# Side-chain replacements in a nanobody against a response regulatory domain

The target is a bacterial response regulatory domain-containing protein.

Target sequence: MEKLKRVMIADDDHAIVDAVMAMLEFGGYDVGFTYNGATILEMKEDLPDLILLDIWMSGTDGRDVCKLLKQQESTKNIPVIMISASTDLEKSAKDAGANYSLEKPFDMDELFEKIDKHLNPVS

Starting binder, a nanobody numbered sequentially along its chain: QVQLQESGGGLVQPGGSLRLSCAASGTGASLDGAGWYRQAPGKERELVASIYIGGITRYAESVEGRFTISRDNVKNTLYLQMNSLKPEDTAMYYCRDYQYGSWGQGTQVTVSS

A model of the two together, with the target as the first chain:
């Protein structure tokens, strides 16, 4: 078996993080989490291959985190899928530099489709 | 940055038990989401068990019913209780912190008559 792609969920809702980690493990991904995406900016090793980033985190707007991730040399090429409660936020997520957005609630198939598309781009 | 140190491995007969420990240290050390992995010689590293933030656990099919993952948040320690051990469980066992992606250096478990 090849090395698994590492997918990191950034959300301050513990129940959502747990549910997403369980989905990701079921889908064969290596899992990671953070309560806010700013922690990823501080990592020196073991960076994720893809980030699921919630817009509404206590004290932190995920769109601001996404902008910072796309400005930092070490993280700017990591795909970011922003998670939102409404399609109204899709444009603002793209303006923040997100590669895609995913509306809550989503099922496992929607999640895997978006992740696979961005981890295996082109062809 | 989190540092992880496994212990508790050893040589045990089939049917025996071992309890592995993984102590976490470092700035902001916690094991809110963490797991045990193993790697047998010539094989890929594989997931054995996970424990999530809310305490929900998940196990590889090959160990379910025999292994139990747990943690002590006061001691910042992750555990793996391994019962009814089989020769197929022989491997280097690693703990992993999911928040920072850190790996321990591993502890060897050998199940042999």
């Amino acid at each position: 078996m090849e090395k698994l792609k590492r997918v990191m969920i950034a959300d301050d809702d513990h129940a959502i993080v747990d549910a997403v980690m369980a989905m990701l493990e079921f889908g064969g991904y290596d899992v990671g989490f953070t309560y806010n995406g700013a922690t990823i900016l501080e990592m020196k090793e073991d960076l994720p291959d893809l980030i699921l980033l919630d817009i509404w985190m206590s004290g932190t707007d995920g769109r601001d985190v996404c902008k910072l991730l796309k400005q930092q040399e070490s993280t700017k090429n990591i795909p970011v899928i922003m998670i939102s409660a409404s399609t109204d936020l899709e444009k603002s997520a793209k303006d923040a530099g997100a590669n895609y957005s995913l509306e809550k609630p989503f099922d496992m198939d929607e999640l895997f489709e978006k992740i696979d598309k961005h981890l295996n781009p082109v062809s | 940055q989190v540092q992880l140190q496994e212990s508790g491995g050893g040589l045990v007969q089939p049917g025996g038990s071992l309890r592995l420990s993984c102590a976490a240290s470092g700035t902001g050390a916690s094991l809110d989401g963490a797991g045990w992995y193993r790697q047998a010689p010539g094989k890929e590293r594989e997931l054995v068990a996970s424990i999530y933030i809310g305490g929900i656990t998940r196990y590889a099919e090959s160990v379910e019913g025999r292994f139990t993952i747990s943690r002590d948040n006061v001691k910042n320690t992750l555990y793996l209780q391994m019962n009814s051990l089989k020769p197929e469980d022989t491997a280097m066992y690693y703990c992993r912190d999911y928040q920072y992606g850190s790996w321990g250096q591993g502890t060897q478990v050998t199940v042999s008559s």

All structures are computed, and each change in binding is a model's prediction about the interface rather than a measurement.

## Round 1: Y52L/Y98P

Binder Y52, in CDR2, lies against target D18, M21 and A22 and hydrogen-bonds to target E25. Binder Y98, in CDR3, also bonds to E25, contacts target V31 and F33, and pairs its backbone with that of F33.

Versus the parent, here the starting design, Y52L/Y98P is predicted to bind far worse and is dropped. It cannot be placed reliably on the target. Both hydroxyls that served E25 are gone, and proline lacks a backbone NH, so either replacement could be responsible.

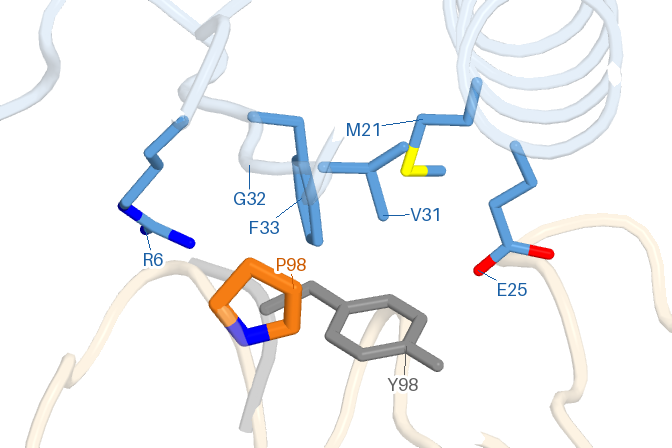
Y98P near target E25, V31 and F33, superposed on the parent's pose, with the old side chain gray, the new one orange and target residues blue. Here and below, any dashes link polar atoms that lie close in one sampled model; the description keeps to bonds found in a majority of the models.

## Round 2: R58K/Y98L

Binder R58, in CDR2, rests against target E25 and F26, while binder Y98 bonds to E25 and pairs with target F33.

The predicted effect of R58K/Y98L is strongly unfavorable, and the parent stands. No dependable complex emerges. Lysine conserves the charge at 58, whereas leucine cannot hydrogen-bond to E25, making position 98 the likelier, though unproven, cause.

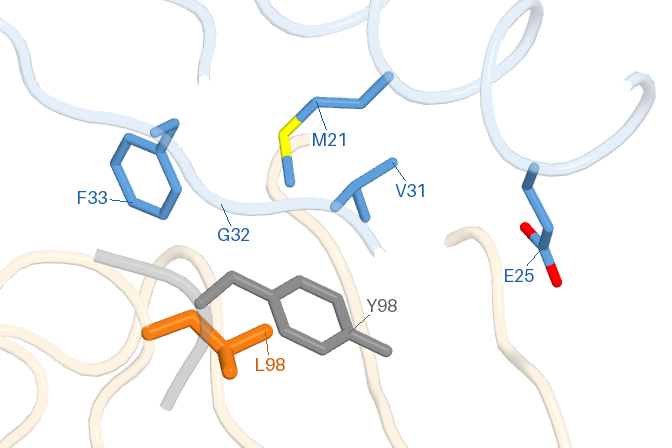
Y98L with target M21, E25, V31 and F33.

## Round 3: G54L/Y100W

Binder G54, in CDR2, makes a backbone hydrogen bond to target D18. Binder Y100, in CDR3, only grazes target R6 and D46.

With G54L/Y100W in place, the binder is expected to hold the target more tightly, and this variant becomes the parent. L54 keeps the backbone bond and settles against target H14, A15 and D18, while W100 meets target T39. Both larger side chains plausibly bury additional surface, but their contributions cannot be separated.

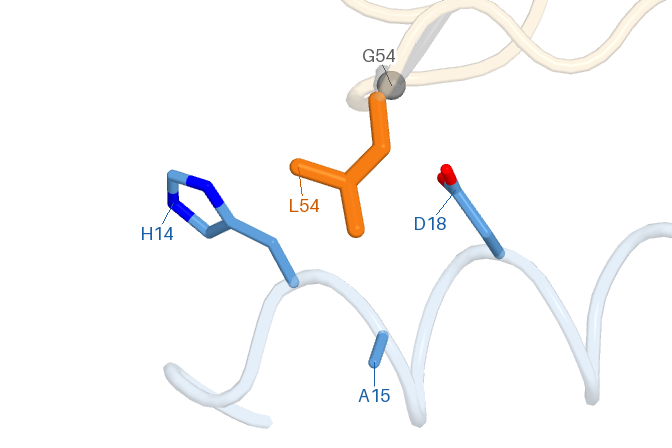
G54L with target H14, A15 and D18.

## Round 4: I53Y/R58Q

Binder I53, in CDR2, nestles among target H14, V17, D18, M21, F33 and Y35, its backbone bonded to D18. In the current parent, binder R58 bonds to the backbone of target A22 and touches F26.

As modeled, I53Y/R58Q appears to impair binding and is discarded. Y53 retains only the H14 contact and the backbone bond. Binder D32 loses its bond to target Y35, and binder L54 leaves H14. Q58 keeps the A22 bond and adds one to target E25, but gives up F26. Tyrosine probably fits poorly in the largely hydrophobic hollow that isoleucine fills.

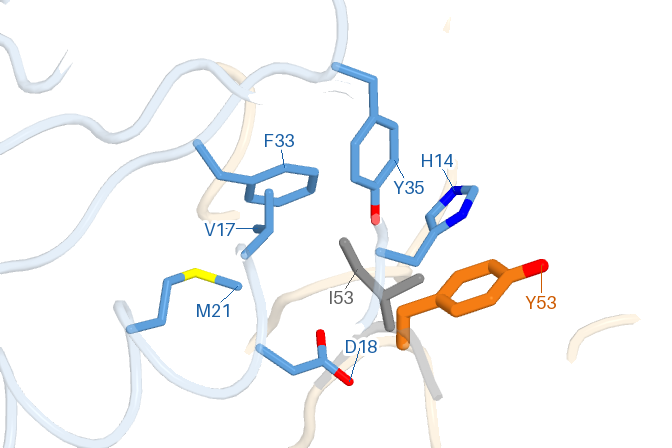
I53Y with target H14, V17, M21, F33 and Y35.

## Round 5: S50Q/Y52F

Binder S50, in CDR2, and binder Y52 each offer a hydroxyl to target E25, and the Y52 ring covers the adjoining helix surface.

S50Q/Y52F likely disfavors complex formation strongly in the prediction and is rejected. Its position on the target is uncertain. Phenylalanine keeps the ring but not the hydroxyl, and glutamine is considerably longer than serine, so either may upset the bonding around E25.

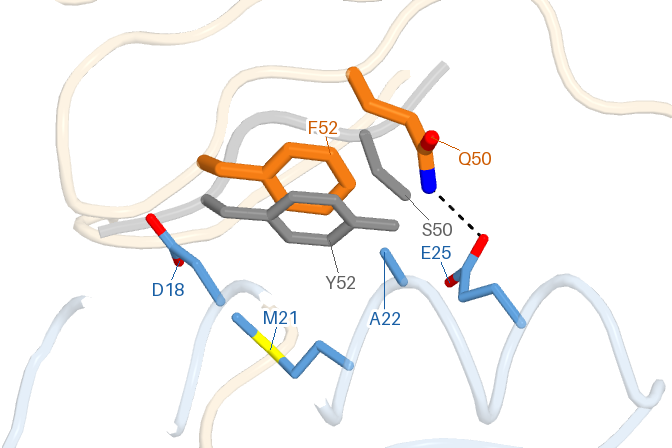
S50Q/Y52F with target D18, M21, A22 and E25.

## Round 6: I53P/W100P

Binder I53 fills the hollow around target V17, M21 and F33 and bonds through its backbone to D18. Binder W100 contacts target T39.

I53P/W100P is predicted to bind far worse than the parent, which is retained. The model finds no credible arrangement. Proline offers less surface, removes a backbone donor and restricts loop geometry, which could matter at either site.

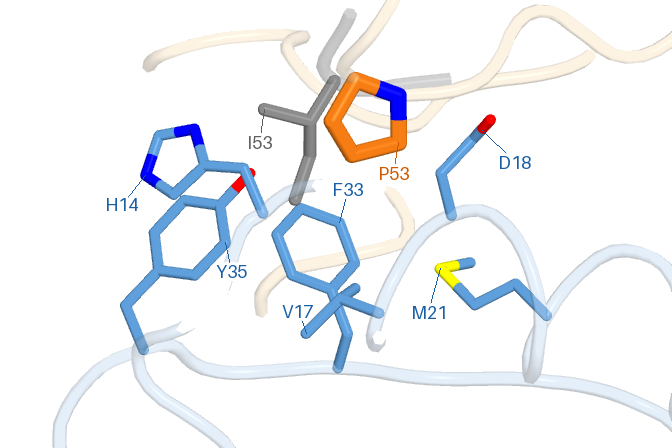
I53P with target V17, D18, M21 and F33.

## Round 7: G55R/G101Q

Binder G55, in CDR2, is in marginal contact with target D18, as is binder G101, in CDR3, with target R6.

The computed effect of G55R/G101Q on binding is unfavorable, so neither replacement is kept. R55 remains peripheral and forms no salt bridge with D18. Q101 lies against R6 and hydrogen-bonds to it, but the parent's bond between the binder Y98 backbone and R6 disappears. The new bond may merely displace an existing one, while both loops lose glycine's flexibility.

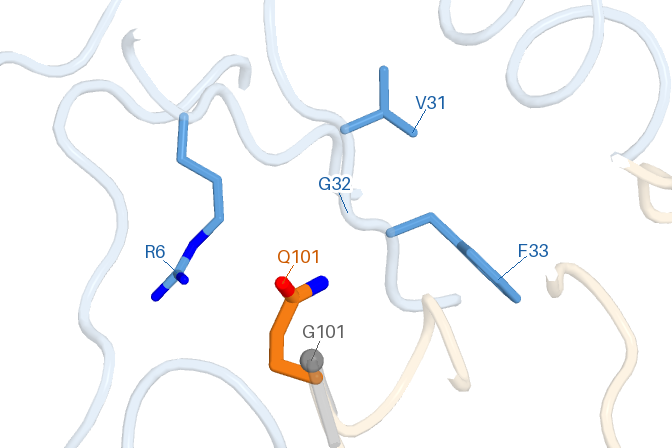
G101Q with target R6, V31, G32 and F33.

## Round 8: G33Q/S50H

Binder G33, in CDR1, sits at the edge of contact with target F33, and binder S50 bonds to target E25.

Once it carries G33Q/S50H, the binder is expected to hold the target much more loosely, and the parent stays. Q33 bonds to target D18 and touches M21 and F33, and H50 still bonds to E25. However, binder Y52, I53 and L54 lose packing against target E25, M21 and D18, respectively. The added bulk seems to crowd CDR2 away from the helix.

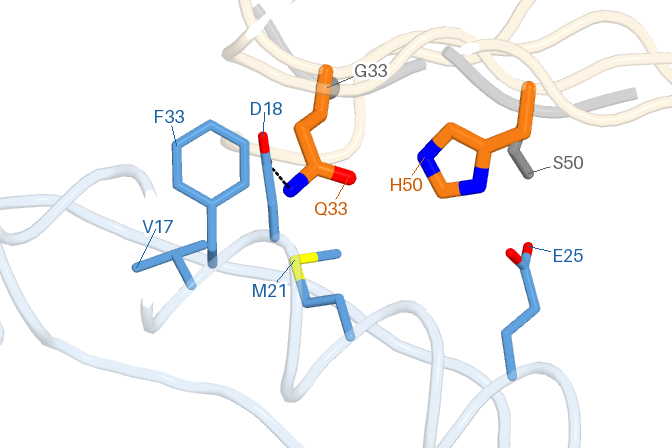
G33Q/S50H with target D18, M21, E25 and F33.

## Round 9: R58E/G101N

Binder R58 engages the target A22 backbone and F26, while binder G101 only brushes target R6.

In the model, R58E/G101N appears to impair binding severely and is set aside. No trustworthy binding mode results. Glutamate cannot donate the bond to A22 and would bring negative charge near target E25, although the lost glycine may also contribute.

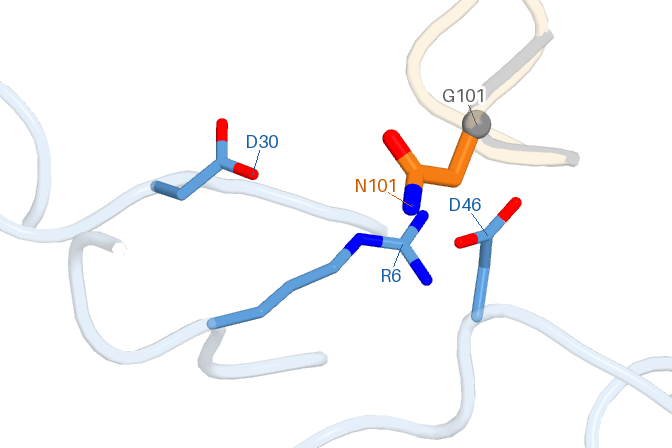
G101N near target R6, D30 and D46, superposed on the parent's pose.

## Round 10: L54D/G101S

Binder L54 covers target H14, A15 and D18 and bonds to D18 through its backbone. Binder G101 lies just within reach of target R6.

L54D/G101S is predicted to disfavor complex formation strongly and is not adopted. D54 keeps the backbone bond but loses the packing and places a like charge beside D18, a probable source of repulsion. S101 bonds to R6 and, as with Q101, the binder Y98 backbone bond to R6 is lost. A new contact between binder Q99 and target Y35 does not compensate.

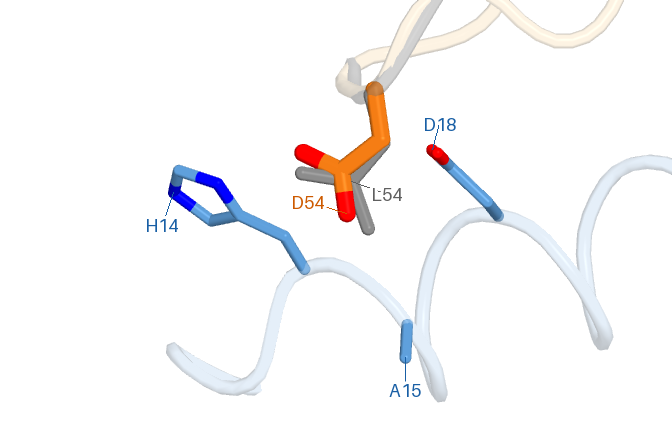
L54D with target H14, A15 and D18.

## Round 11: I53L/G55S

Binder I53 contacts target H14, V17, D18, M21, F33 and Y35, whereas binder G55 scarcely reaches D18.

Relative to the parent, I53L/G55S is computed to bind worse and is dropped. L53 preserves the backbone bond and much of the packing, but its side chain no longer meets D18 or M21. S55 adds no interaction. The hollow may be sensitive to branching as well as hydrophobicity, though a cost from replacing glycine is not excluded.

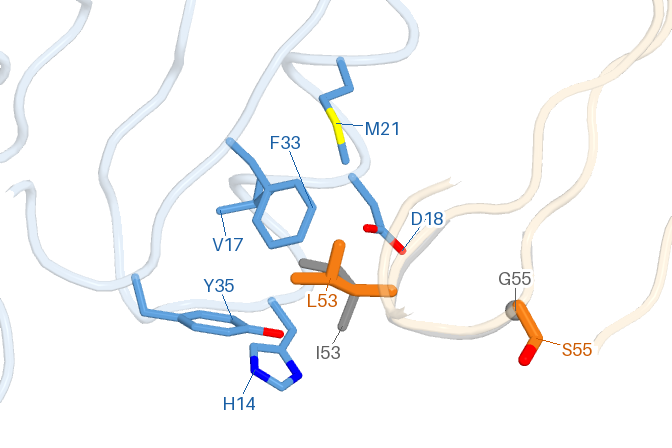
I53L/G55S with target V17, D18, M21 and F33.

## Round 12: Y52F/I53R

Binder Y52 bonds to target E25 and lies over M21 and A22, and binder I53 occupies the neighboring hollow.

The prediction for Y52F/I53R is strongly unfavorable, leaving the parent unchanged. The variant has no well-defined placement. It removes a donor to E25 and puts a long, charged side chain at a mostly nonpolar site, and either could account for the result.

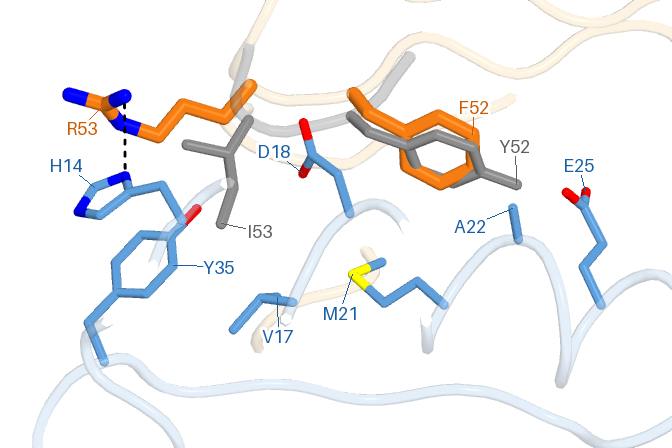
Y52F/I53R with target V17, D18, M21, E25 and Y35.

## Round 13: S50G/G101D

Binder S50 hydrogen-bonds to target E25, and binder G101 makes only glancing contact with target R6.

With S50G/G101D, the binder is expected to attach far more loosely, and the pair is rejected. The complex is too uncertain to show whether aspartate pairs with R6. Loss of the serine hydroxyl may matter, as may another side chain at 101.

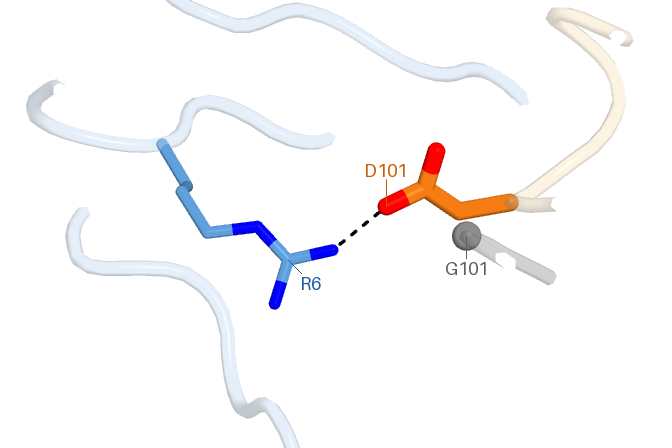
G101D with target R6.

## Round 14: Y52H/G55S

Binder Y52 spans target D18, M21 and A22 and bonds to E25. Binder G55 is at the fringe of target D18.

Modeling of Y52H/G55S indicates greatly impaired binding, so the parent is kept. No reliable structure of the complex is obtained. Histidine can donate a hydrogen bond but may be too short to stand in for tyrosine. The milder loss with G55S in round 11 also points toward position 52.

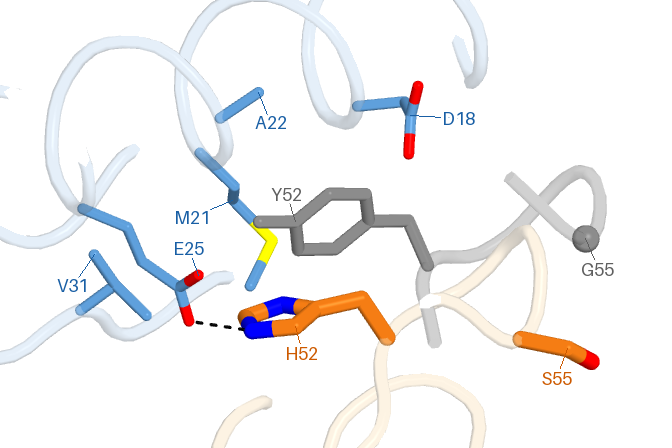
Y52H/G55S with target D18, M21, A22 and E25.

## Round 15: G33Y/Y52D

Binder G33 skims target F33, while binder Y52 lies along the target helix and bonds to E25.

G33Y/Y52D likely disfavors complex formation by a wide predicted margin and is discarded. The model cannot settle on an orientation. Aspartate would sit between the acidic target residues D18 and E25, and tyrosine at 33 may overfill a tight space.

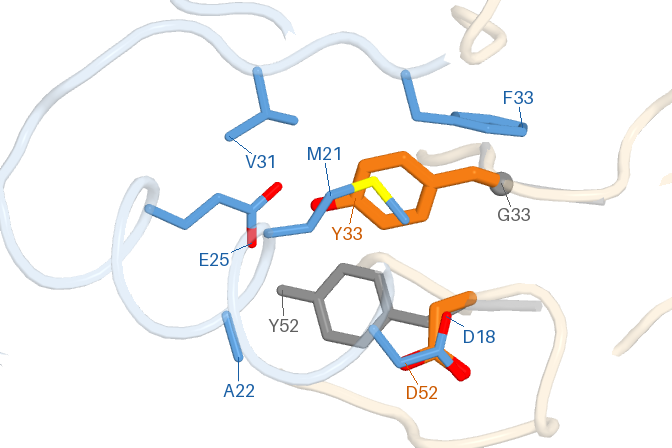
G33Y/Y52D near target D18, M21, E25 and F33, superposed on the parent's pose.

## Round 16: D32K/G33S

Binder D32, in CDR1, touches target F33 and hydrogen-bonds to target Y35. Binder G33 has only slight contact with F33.

Compared with the parent, D32K/G33S is predicted to bind far worse and goes no further. Its contacts cannot be assigned with confidence. Lysine cannot accept a hydrogen bond from Y35 as aspartate can, and even serine may be too large at 33.

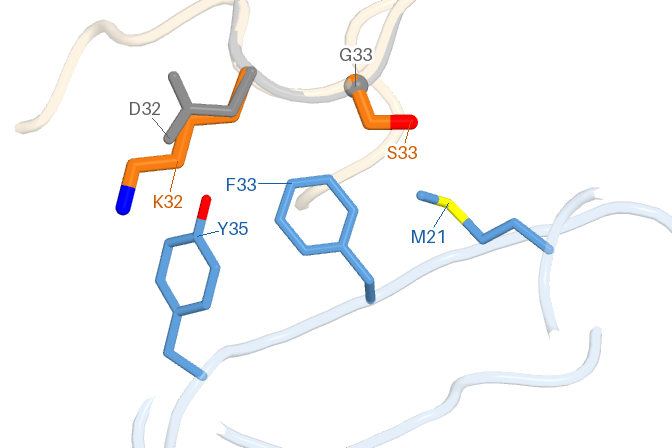
D32K/G33S near target M21, F33 and Y35, superposed on the parent's pose.

## Round 17: Y98K/Q99E

Binder Y98 hydrogen-bonds to target E25, contacts V31 and F33, and makes backbone bonds to R6 and F33. Binder Q99, also in CDR3, rests on target F33.

The computed effect of Y98K/Q99E is favorable, and this variant becomes the parent. K98 forms a salt bridge with E25 and keeps both the packing and the backbone pairing with F33, while giving up V31 and R6. E99 still rests on F33. In the binder framework, Y37 gains a bond to E25 and L47 meets target F26, although binder Y52 no longer packs against E25. Charge pairing with E25 is a plausible source of the gain, but Y98K is not tested alone.

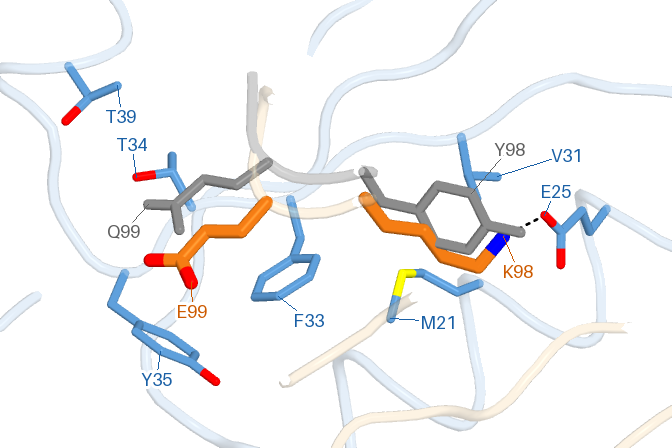
Y98K/Q99E with target E25, V31 and F33.

## Round 18: G33V/L54F

Binder G33 is barely within range of target F33, and binder L54 lies against target H14, A15 and D18.

Once G33V/L54F is introduced, the predicted hold on the target is much looser, and the parent stands. V33 contacts target M21 and F33, precisely the residues that binder I53 now loses. F54 keeps H14, A15 and the backbone bond but no longer packs against D18. As in round 8, a side chain at 33 seems to compete with I53, although F54 may share the cost.

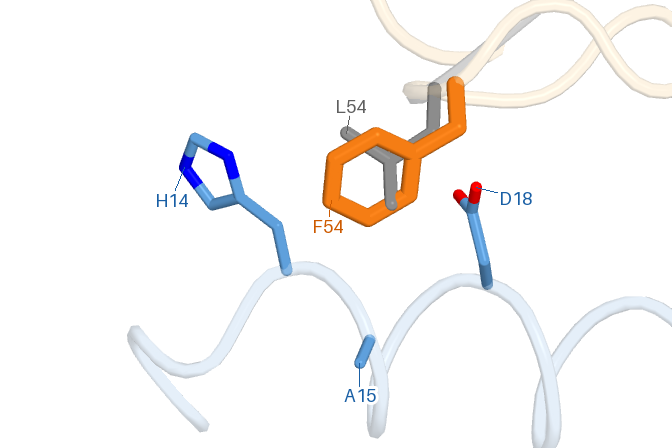
L54F with target H14, A15 and D18.

## Round 19: Y52G/K98L

Binder Y52 contacts target D18, M21 and A22 and bonds to E25. Binder K98 forms the salt bridge with E25 and pairs with target F33.

Y52G/K98L appears to impair modeled binding severely and is rejected. No convincing complex is found. Neither new residue has a side chain able to bond to E25, and glycine also uncovers the helix, which together probably explain the loss.

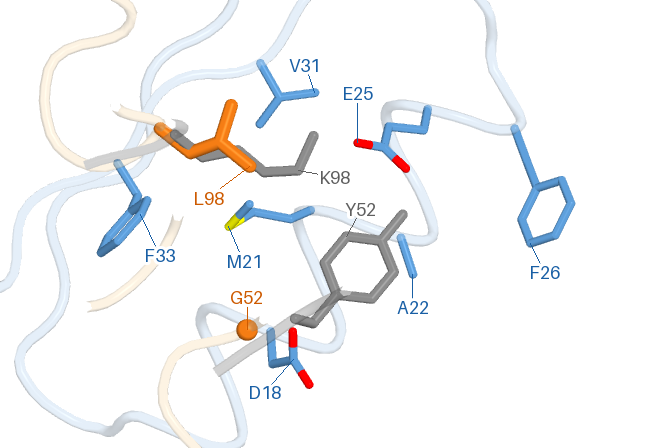
Y52G/K98L with target D18, M21, A22, E25 and F33.

## Resulting design

The best design is the round 17 variant, which carries G54L/Y98K/Q99E/Y100W. It is predicted to bind far better than the starting design, with moderate confidence in the modeled interface.

Its sequence: QVQLQESGGGLVQPGGSLRLSCAASGTGASLDGAGWYRQAPGKERELVASIYILGITRYAESVEGRFTISRDNVKNTLYLQMNSLKPEDTAMYYCRDKEWGSWGQGTQVTVSS

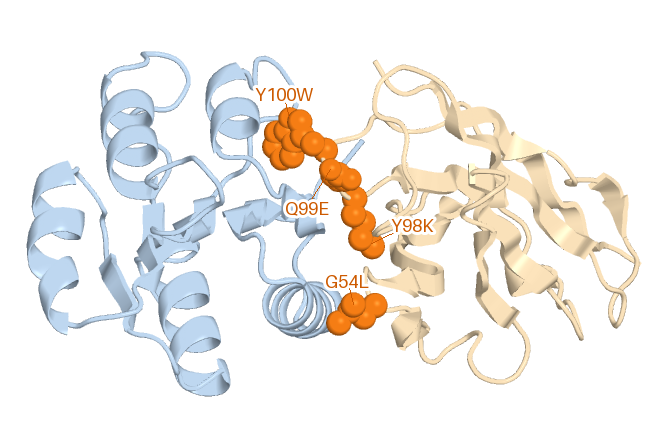
The whole final complex, with the target pale blue, the binder pale orange and side chains that differ from the start as orange spheres.

## What the predictions favor

Because replacements come in pairs, preferences at individual positions are inferences. The predictions favor surrounding target E25 with donors and positive charge, supplied by binder Y37, S50, Y52 and K98. Every variant that alters S50 or Y52 fares far worse. At 98, lysine and tyrosine both reach E25 and pair their backbones with target F33, whereas variants with leucine or proline lose a defined complex.

Hydrophobic contacts call for a close fit. Isoleucine at binder 53 suits the hollow around target V17, M21 and F33, and leucine at 54 suits target H14 and A15, with both backbones bonded to D18. The favored design also retains binder D32 against target Y35 and R58 against F26, and places E99 on F33 and W100 on T39.

The predictions argue against acidic side chains near target D18 or E25, proline at these CDR contacts, and replacing the binder glycines at 33, 55 and 101. New contacts from 33 and 101 repeatedly come at the expense of existing ones.